# A nanobody against a Terrilactibacillus amidotransferase

A glutamate on a strand of the target stands out at this site. The starting nanobody packs its CDR2 loop against it and makes hydrogen bonds to both its side chain and its backbone. The target is an amidotransferase from Terrilactibacillus, and the sequence used may be one domain of it. All structures and binding outcomes here are computed, not measured.

Target sequence: MKVHIIQHVPYESPGLIEDWCHENNHALEIIKQYESDQAPNVEDVEFLVIMGGPMNIYEDNRYPWLTKEKELISDCILQGKNVFGVCLGAQLIADTLGSKIYQNKEKEIGWFPIQKCTDLNVTDHIPQELMVLHWHGDTFTLPDKATRLFESEVCENQGFIYDKHVIGLQFHVEMTEENLKEIVKHSQAEFQEKGDYIQTEQEIMKFTIPKENKTFLFGLLDKMVRK

Starting nanobody (VHH): EVQLQESGGGLVQAGGSLRLSCAASGSGVRIYMMGWYRQAPGKQREVVAVIARFGTTNYVDSVKGRFTISRDNAKNTVYLQMNSLKPEDTAVYYCNVLYKRGRVESEWGKGTLVTVSS

Co-folded model of the target and the binder:
């Protein structure tokens, strides 16, 4: 399958998603928005992946590429392409589906559990509870006609599926050790805040990245491709 | 407010085992996540292991395979089984819970000393 990954900053790279493409012989093109404003034609896209980033999705004036990216996402959804978003990417998908993006009641930074909300074929390999990496202050309303897939204690909308081919996850399951080091290095200001859902840098870096994150991610992406 | 009672610390020879327990009490609370942290002399407190409501665990690399965290939800108690202990495991071990009584709150135990002799 031809996979296009949109990366917004150098330190929020595709991680295990890139490994998944290589291991499954998917054709991969990584589009680095911080190097150029080129976007693929929707007709050339079979699977669109949207990575995270520090931007606010409503900052089109500051980041003019956001407008074009939202148009690409909307066109991919309308044409029945596979679409998968992580963190900021999930918020961008939700916005194009008519959701409101707003500040969550608690900022989540670190390793905290999510719970599965529903049993679908696309998520049947995923346990009821999973430890995942969180790095967000904003959340979204559930898109109309979407199904909520995941929640956490302080964030009701952690993941959704729309029309079987569109999935957004507010959390990260794509982390490698290298990716984690990079996001921590470039996000030092976040650790100045206090909150019960904000772990220290030492806590975040000392935990073993759960092997279950890879099983979650690869199973999810495989099922999106096979449907 | 949640009250924490820790037990099970002590002196043990390298290669030995200890089991820590921490009981959380308080009316009207839901215990979201429980964990064990440790602080060696002159060091910062560090996480050892955590366990979520449905039993999902995470460990730091240095204890993985040697330590097992578990919880009994009926008793609101978390356990840390520590096997193959090393002198480097010498520390004060603290219980931590995240719980909900209206909003999410955190509580710490007073700590229990584990000394591993070589």
């Amino acid at each position: 399958m031809k996979v296009h990954i949109i990366q917004h900053v150098p330190y929020e790279s595709p991680g295990l998603i890139e490994d998944w493409c290589h291991e499954n012989n998917h054709a991969l093109e990584i589009i680095k928005q911080y190097e150029s404003d080129q976007a693929p034609n929707v007709e050339d896209v079979e699977f669109l992946v949207i990575m995270g980033g520090p931007m606010n999705i409503y900052e089109d004036n500051r980041y003019p590429w956001l407008t074009k990216e939202k148009e690409l996402i909307s066109d991919c959804i309308l044409q029945g392409k596979n679409v998968f978003g992580v963190c900021l990417g999930a918020q961008l998908i939700a916005d194009t589906l008519g959701s409101k993006i707003y500040q969550n009641k608690e900022k989540e930074i670190g390793w905290f559990p999510i719970q599965k909300c529903t049993d679908l074929n696309v998520t049947d390999h995923i346990p009821q509870e999973l430890m995942v990496l969180h790095w967000h202050g904003d959340t979204f309303t559930l898109p109309d006609k979407a199904t909520r897939l995941f929640e956490s204690e302080v964030c009701e909308n952690q993941g959704f599926i729309y029309d079987k081919h569109v999935i957004g996850l507010q959390f990260h399951v794509e982390m490698t050790e290298e990716n984690l080091k990079e996001i921590v290095k470039h996000s030092q200001a976040e650790f100045q805040e206090k909150g019960d859902y904000i772990q220290t840098e030492q806590e975040i870096m000392k935990f073993t990245i759960p092997k279950e994150n890879k099983t979650f991610l690869f199973g999810l992406l495989d099922k999106m491709v096979r449907k | 407010e949640v009250q924490l009672q820790e037990s099970g610390g002590g002196l043990v020879q390298a290669g030995g085992s200890l089991r820590l327990s921490c009981a959380a009490s308080g009316s009207g609370v839901r215990i979201y996540m429980m964990g064990w942290y440790r602080q060696a002399p002159g060091k910062q407190r560090e996480v050892v292991a955590v366990i979520a409501r449905f039993g999902t665990t995470n460990y730091v690399d240095s204890v993985k395979g040697r330590f097992t965290i578990s919880r009994d939800n009926a008793k609101n108690t978390v356990y840390l089984q520590m096997n193959s202990l090393k002198p480097e495991d010498t520390a004060v071990y603290y219980c931590n819970v995240l719980y909900k009584r209206g909003r999410v709150e955190s509580e710490w135990g007073k700590g229990t000393l584990v000394t591993v002799s070589s």

Numbering runs sequentially along each chain rather than by an antibody scheme, and the glutamate is target E129. Elsewhere, the binder's CDR1 meets target F112, E153 and Y197, its CDR3 reaches target D196, and its framework lies against target E203, K206 and F207. Each round mutates the best design so far, called the incumbent, and is judged against it.

## Round 1: A to T at position 52

For A to T at position 52, predicted binding to the target is much lower. The binder's A52, in CDR2, rests against target P113 and E129. With threonine, the complex cannot be modelled confidently, so there are no new contacts to read. The branched side chain may be too bulky for a space that suits a methyl group. Alanine stays.

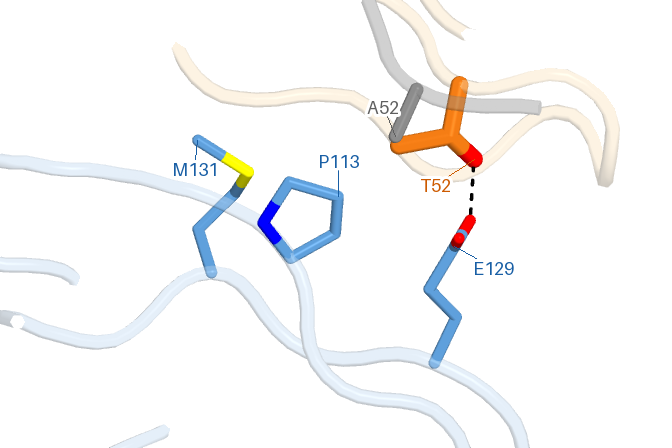
A to T at position 52, with the old side chain in gray, the new one in orange, and target P113, E129 and M131 in blue. Throughout, dashed lines are the polar contacts of just the one model drawn; some don't hold up in repeat predictions, and the text doesn't count them.

## Round 2: R to S at position 53

There is reason to expect that R to S at position 53 makes binding much weaker. This CDR2 arginine only grazes target E129 and E153, and the serine variant has no reliable placement. Such faint contacts do not explain so large a loss, although a positive charge near two glutamates could help at a distance. The mutation is dropped.

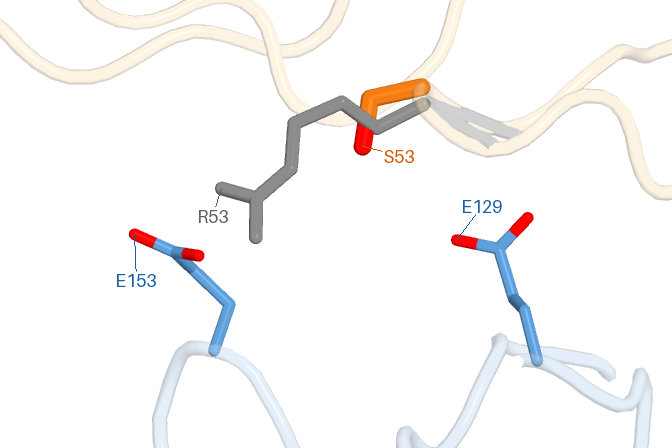
R to S at position 53, laid onto the earlier design's pose, with target E129 and E153.

## Round 3: T to W at position 56

Here T to W at position 56 sharply lowers predicted binding. In CDR2, the binder's T56 forms hydrogen bonds with the side chain and backbone of target E129 and lies against target L130. Tryptophan replaces a small hydroxyl-bearing group with a large ring system, and no convincing arrangement of the complex emerges. Lost hydrogen bonding and crowding are both plausible causes. Threonine stays.

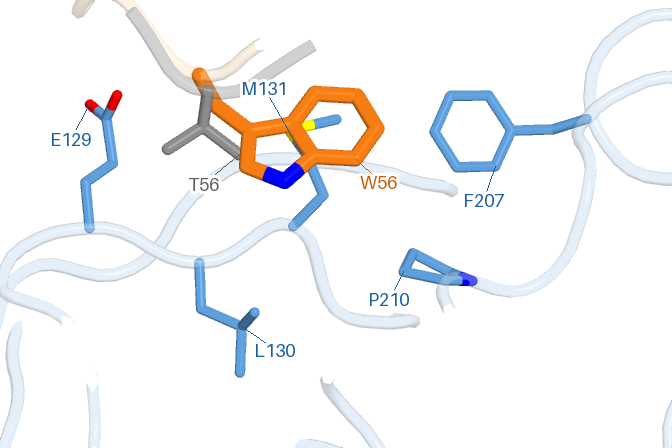
T to W at position 56, with target E129, L130, M131, F207 and P210.

## Round 4: T to Y at position 56

Carrying T to Y at position 56, the binder is predicted to bind far worse than the incumbent. Again its position on the target is uncertain. Tyrosine has a hydroxyl, but holds it at the far end of a ring, probably too far out to reproduce threonine's bonds to target E129. Both aromatic substitutions suggest that this position needs something compact. The starting design remains the incumbent.

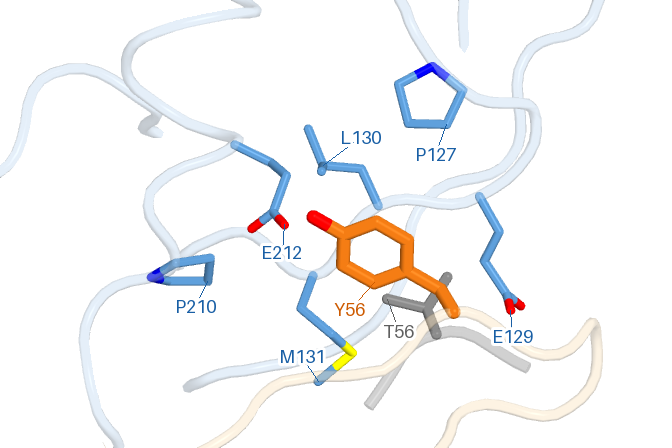
T to Y at position 56, with target residues including E129, L130, M131 and P210.

## Round 5: F to K at position 54

For F to K at position 54, computed binding is much lower. The binder's F54, in CDR2, lies against target Q115 and E129, and its backbone forms a hydrogen bond to E129. Lysine might seem a natural partner for glutamate, yet the variant yields no dependable structure of the complex. A flexible charged chain is probably a poor substitute for the ring's broad packing surface. Phenylalanine stays.

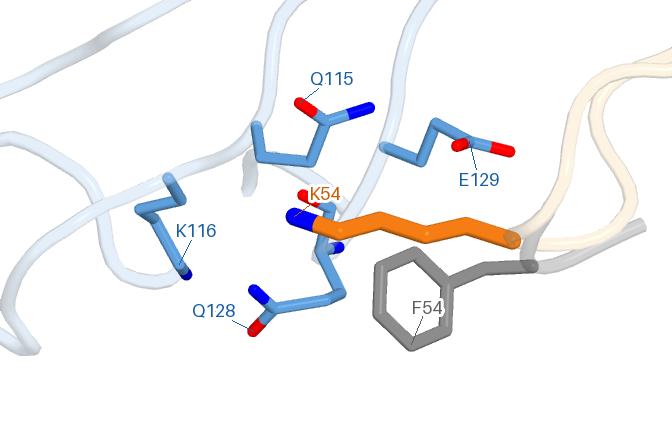
F to K at position 54, laid onto the earlier design's pose, with target Q115, K116, Q128 and E129.

## Round 6: N to S at position 58

There is reason to expect that N to S at position 58 makes binding far weaker. This CDR2 asparagine touches target F207 and forms a hydrogen bond to the backbone of target T208. The serine variant cannot be placed with confidence. Serine is also polar, but may be too short to reach these partners. The incumbent is unchanged.

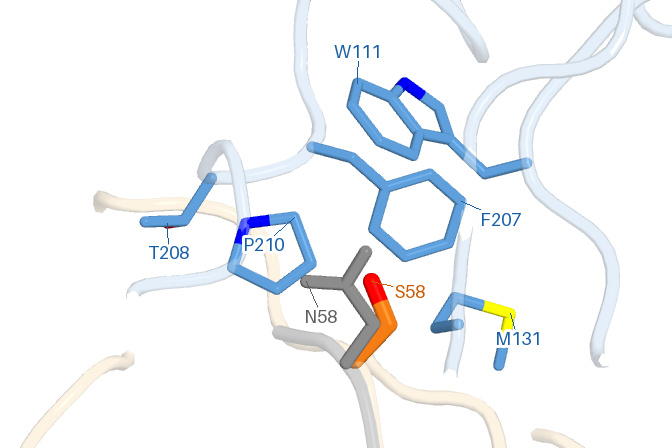
N to S at position 58, laid onto the earlier design's pose, with target residues including F207 and T208.

## Round 7: E to G at position 105

Here E to G at position 105 greatly raises predicted binding. This CDR3 position hardly meets target D196 either before or after, but its neighbours gain contacts: binder V104 now packs against target V154, and binder S106 against target D196. In CDR2, T56 leaves target L130, and N58 and Y59 lose hydrogen bonds to the backbone of target T208.

Removing a negative charge near an aspartate may relieve repulsion, and glycine's flexibility may let the loop settle closer. This one mutation cannot separate the two effects. The G105 variant becomes the incumbent.

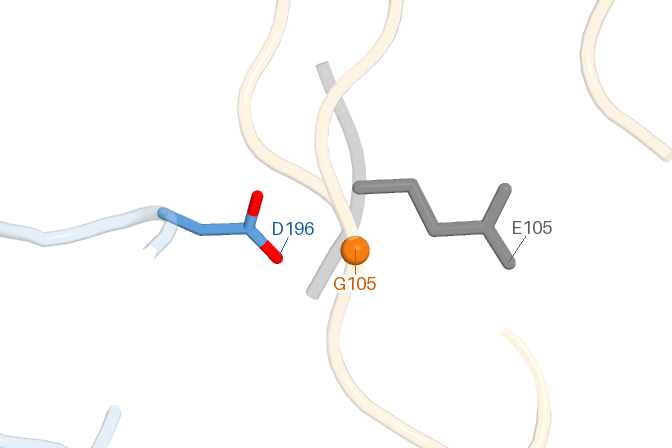
E to G at position 105, with target D196.

## Round 8: Y to F at position 32

Carrying Y to F at position 32, the binder is expected to bind better than the incumbent. At this stage the CDR1 tyrosine packs only against target E153. Phenylalanine keeps that contact and adds target Y197, while binder T56 loses a contact with target M131. The side chains differ by a hydroxyl, whose removal may let the ring fit more closely without burying a polar group. F32 is carried forward with G105.

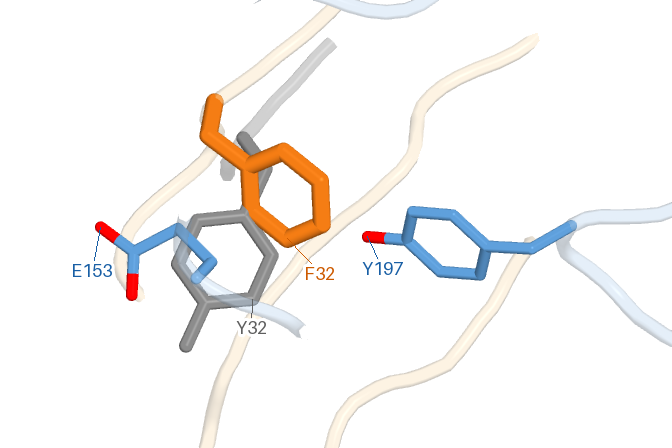
Y to F at position 32, with target E153 and Y197.

## Round 9: R to S at position 53

For R to S at position 53, now made in the updated incumbent, predicted binding is much lower. The contacts are more informative this time: the arginine forms a salt bridge with target E153 and a backbone hydrogen bond to target E129. Serine makes a hydrogen bond to E129 but cannot supply the charge pair.

Binder T56 regains target M131, but binder Y37 loses its hydrogen bond to target E203, and binder V104 and S106 come away from target E106 and D196, respectively. The arginine may help seat the whole interface, and it stays.

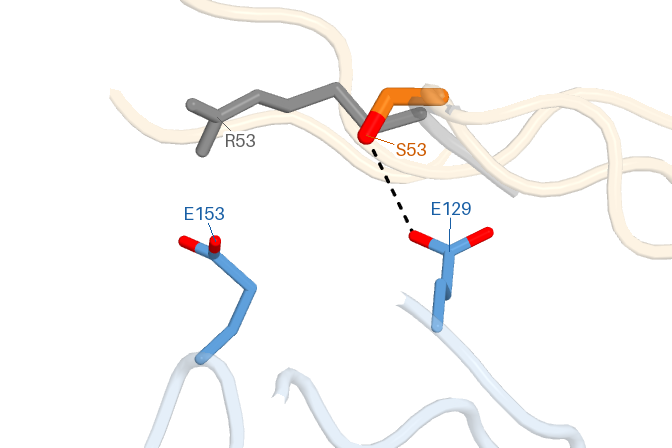
R to S at position 53, with target E129 and E153.

## Round 10: G to K at position 55

There is reason to expect that G to K at position 55 makes binding much weaker. The backbone of this CDR2 glycine forms a hydrogen bond to target E129, whereas the lysine variant has no trustworthy bound arrangement. Glycine permits backbone angles that other residues adopt poorly, so lysine may distort the turn despite its complementary charge. Glycine stays.

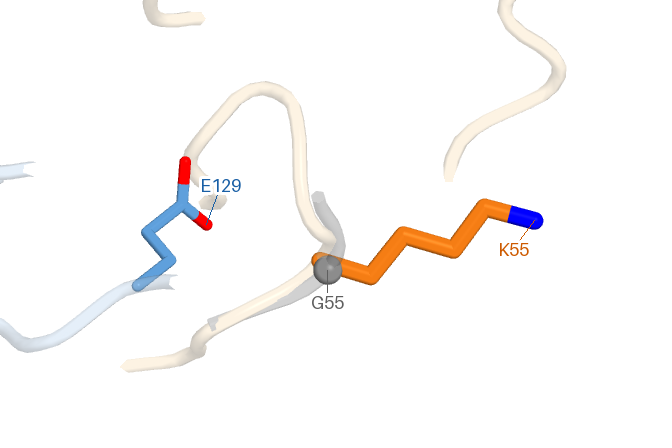
G to K at position 55, laid onto the earlier design's pose, with target E129.

## Round 11: F to Y at position 54

Here F to Y at position 54 lowers modelled binding. Tyrosine preserves the packing against target Q115 and E129 and the backbone hydrogen bond to E129. It also reaches target Q128, and binder T56 picks up target M131. These contacts do not account for the decline, though stripping water from the added hydroxyl could carry a cost. Phenylalanine is retained.

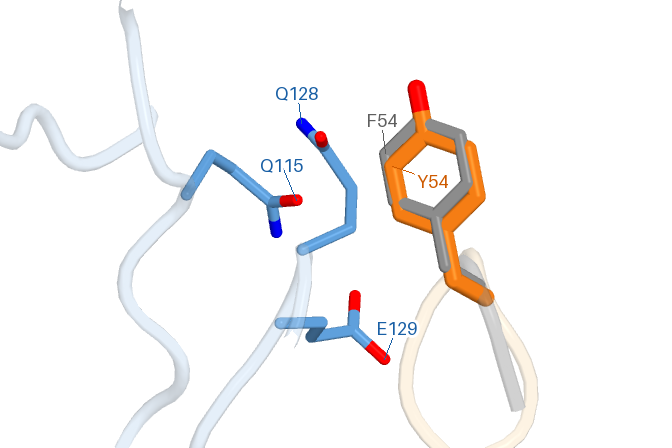
F to Y at position 54, with target Q115, Q128 and E129.

## Round 12: R to F at position 53

Carrying R to F at position 53, the binder is predicted to bind far worse than the incumbent. The salt bridge to target E153 and backbone hydrogen bond to target E129 give way to a glancing contact with E129. As in round 9, binder Y37 loses its bond to target E203 and binder S106 leaves target D196. Neither a small polar residue nor a large hydrophobic one replaces arginine, which points to its charge and reach. The mutation is dropped.

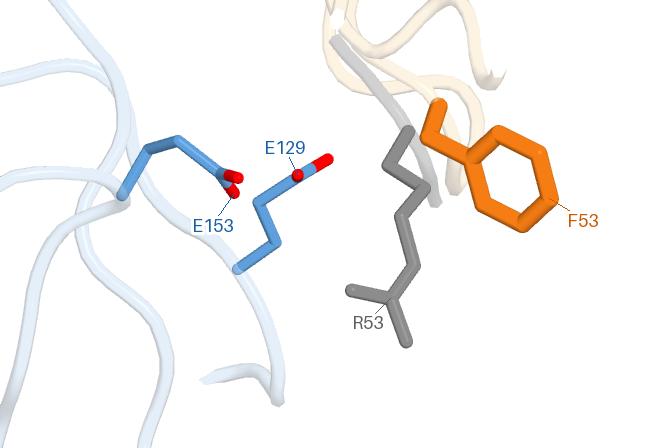
R to F at position 53, with target E129 and E153.

## Round 13: R to N at position 103

For R to N at position 103, predicted binding is about steady. This CDR3 arginine pairs with target D196 in the starting design, but has no persistent target contact in the incumbent. Asparagine has none either, which probably explains the indifference. With no clear gain, the incumbent keeps R103.

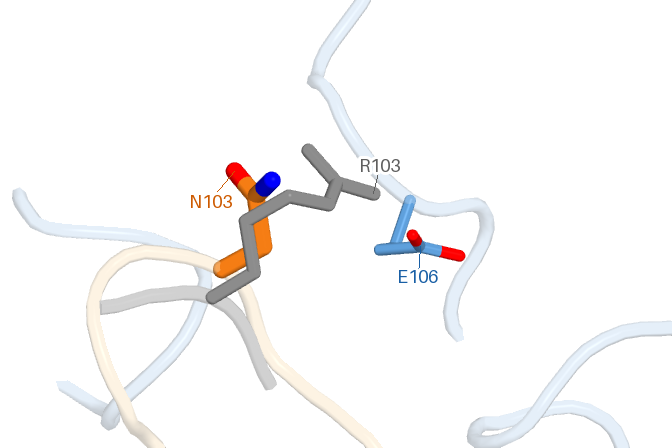
R to N at position 103, with target E106.

## Round 14: A to N at position 52

There is reason to expect that A to N at position 52 makes binding far weaker. Alanine still sits against target P113 and E129, and the asparagine variant cannot be positioned reliably. Threonine and asparagine are both larger and more polar than alanine, so size or polarity could explain both results. Alanine stays.

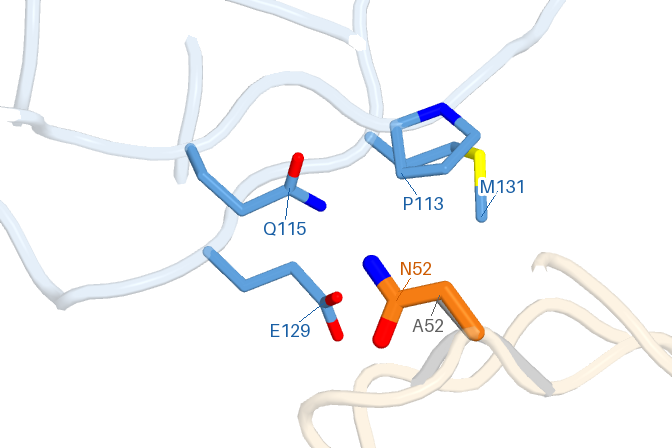
A to N at position 52, laid onto the earlier design's pose, with target P113, Q115, E129 and M131.

## Round 15: V to K at position 104

Here V to K at position 104 raises computed binding. The CDR3 valine packs against target E106, V154 and Y197, whereas lysine only brushes target D196. The gains appear elsewhere: binder F32 reaches target P113, and the backbones of binder Y99 and G105 form hydrogen bonds to target Y197 and D196, respectively.

The benefit probably comes from a resettling of the loop, perhaps helped by positive charge near an acidic surface. K104 joins F32 and G105 in the incumbent.

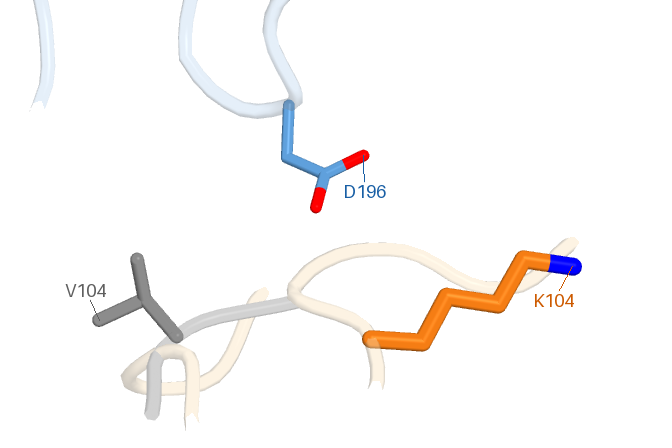
V to K at position 104, with the old binder laid onto the new pose, beside target D196.

## Round 16: F to L at position 32

Carrying F to L at position 32, the binder is expected to bind far worse than the incumbent. Phenylalanine touches target P113, E153, V154 and Y197, and leucine keeps only E153. Binder M33 also leaves target M131, and binder G55 and Y99 lose their backbone hydrogen bonds to target E129 and Y197.

Binder L98 and K104 gain packing against target Y197 and V154, respectively, but K104 also approaches the like charge of target K105. Hydrophobicity alone seems insufficient here, and a flat ring probably spans the patch better. Phenylalanine stays.

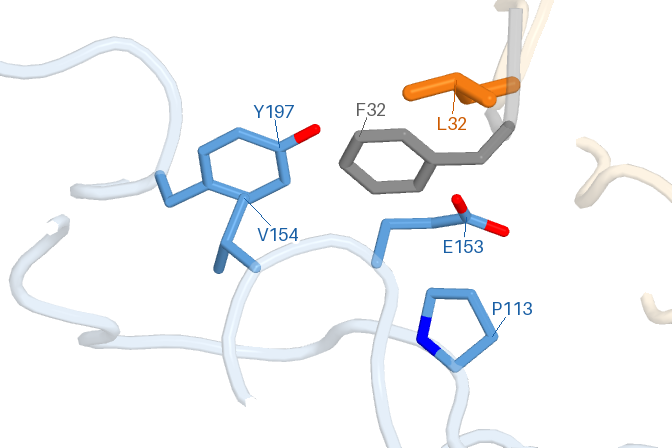
F to L at position 32, with target P113, E153, V154 and Y197.

## The resulting design

The best design carries Y to F at position 32, V to K at position 104 and E to G at position 105. It is predicted to bind far better than the start, and its interface is modelled with confidence.

Final sequence: EVQLQESGGGLVQAGGSLRLSCAASGSGVRIFMMGWYRQAPGKQREVVAVIARFGTTNYVDSVKGRFTISRDNAKNTVYLQMNSLKPEDTAVYYCNVLYKRGRKGSEWGKGTLVTVSS

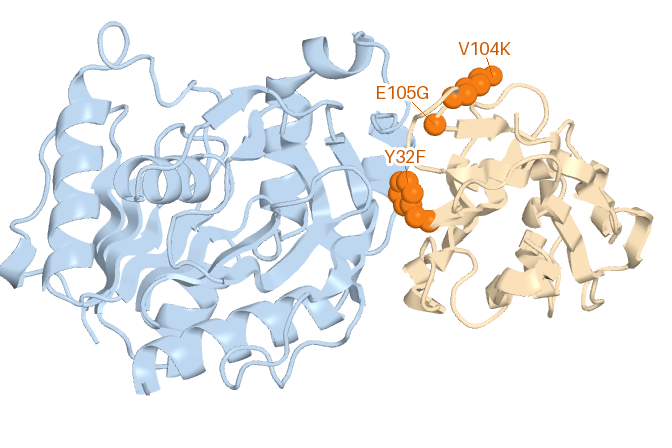
The whole final complex, with the target in pale blue, the binder in pale orange, and the side chains that differ from the start as orange spheres.

## What this target wants from a binder

The predictions favor a CDR2 that fits closely around target E129: a small alanine at binder position 52, phenylalanine at 54, glycine at 55 and a compact, hydrogen-bonding threonine at 56. They favor arginine at 53 to pair with target E153, and asparagine at 58 to reach target F207 and T208. The framework also contacts target E203, K206 and F207, but its preferences are untested.

In CDR1, the predictions favor a plain aromatic ring at position 32, spanning target P113, E153, V154 and Y197. In CDR3, they favor lysine at 104 and glycine at 105, with the loop's backbone bonding to target D196 and Y197. Position 103 accepts either arginine or asparagine.

They argue against larger polar residues at binder position 52, aromatics at 56, serine at 58, leucine at 32, a ring hydroxyl at 32 or 54, loss of the charge at 53, and glutamate at 105. They also disfavor lysine at 54 or 55: beside target E129, the shape of the loop appears to matter more than an added opposite charge.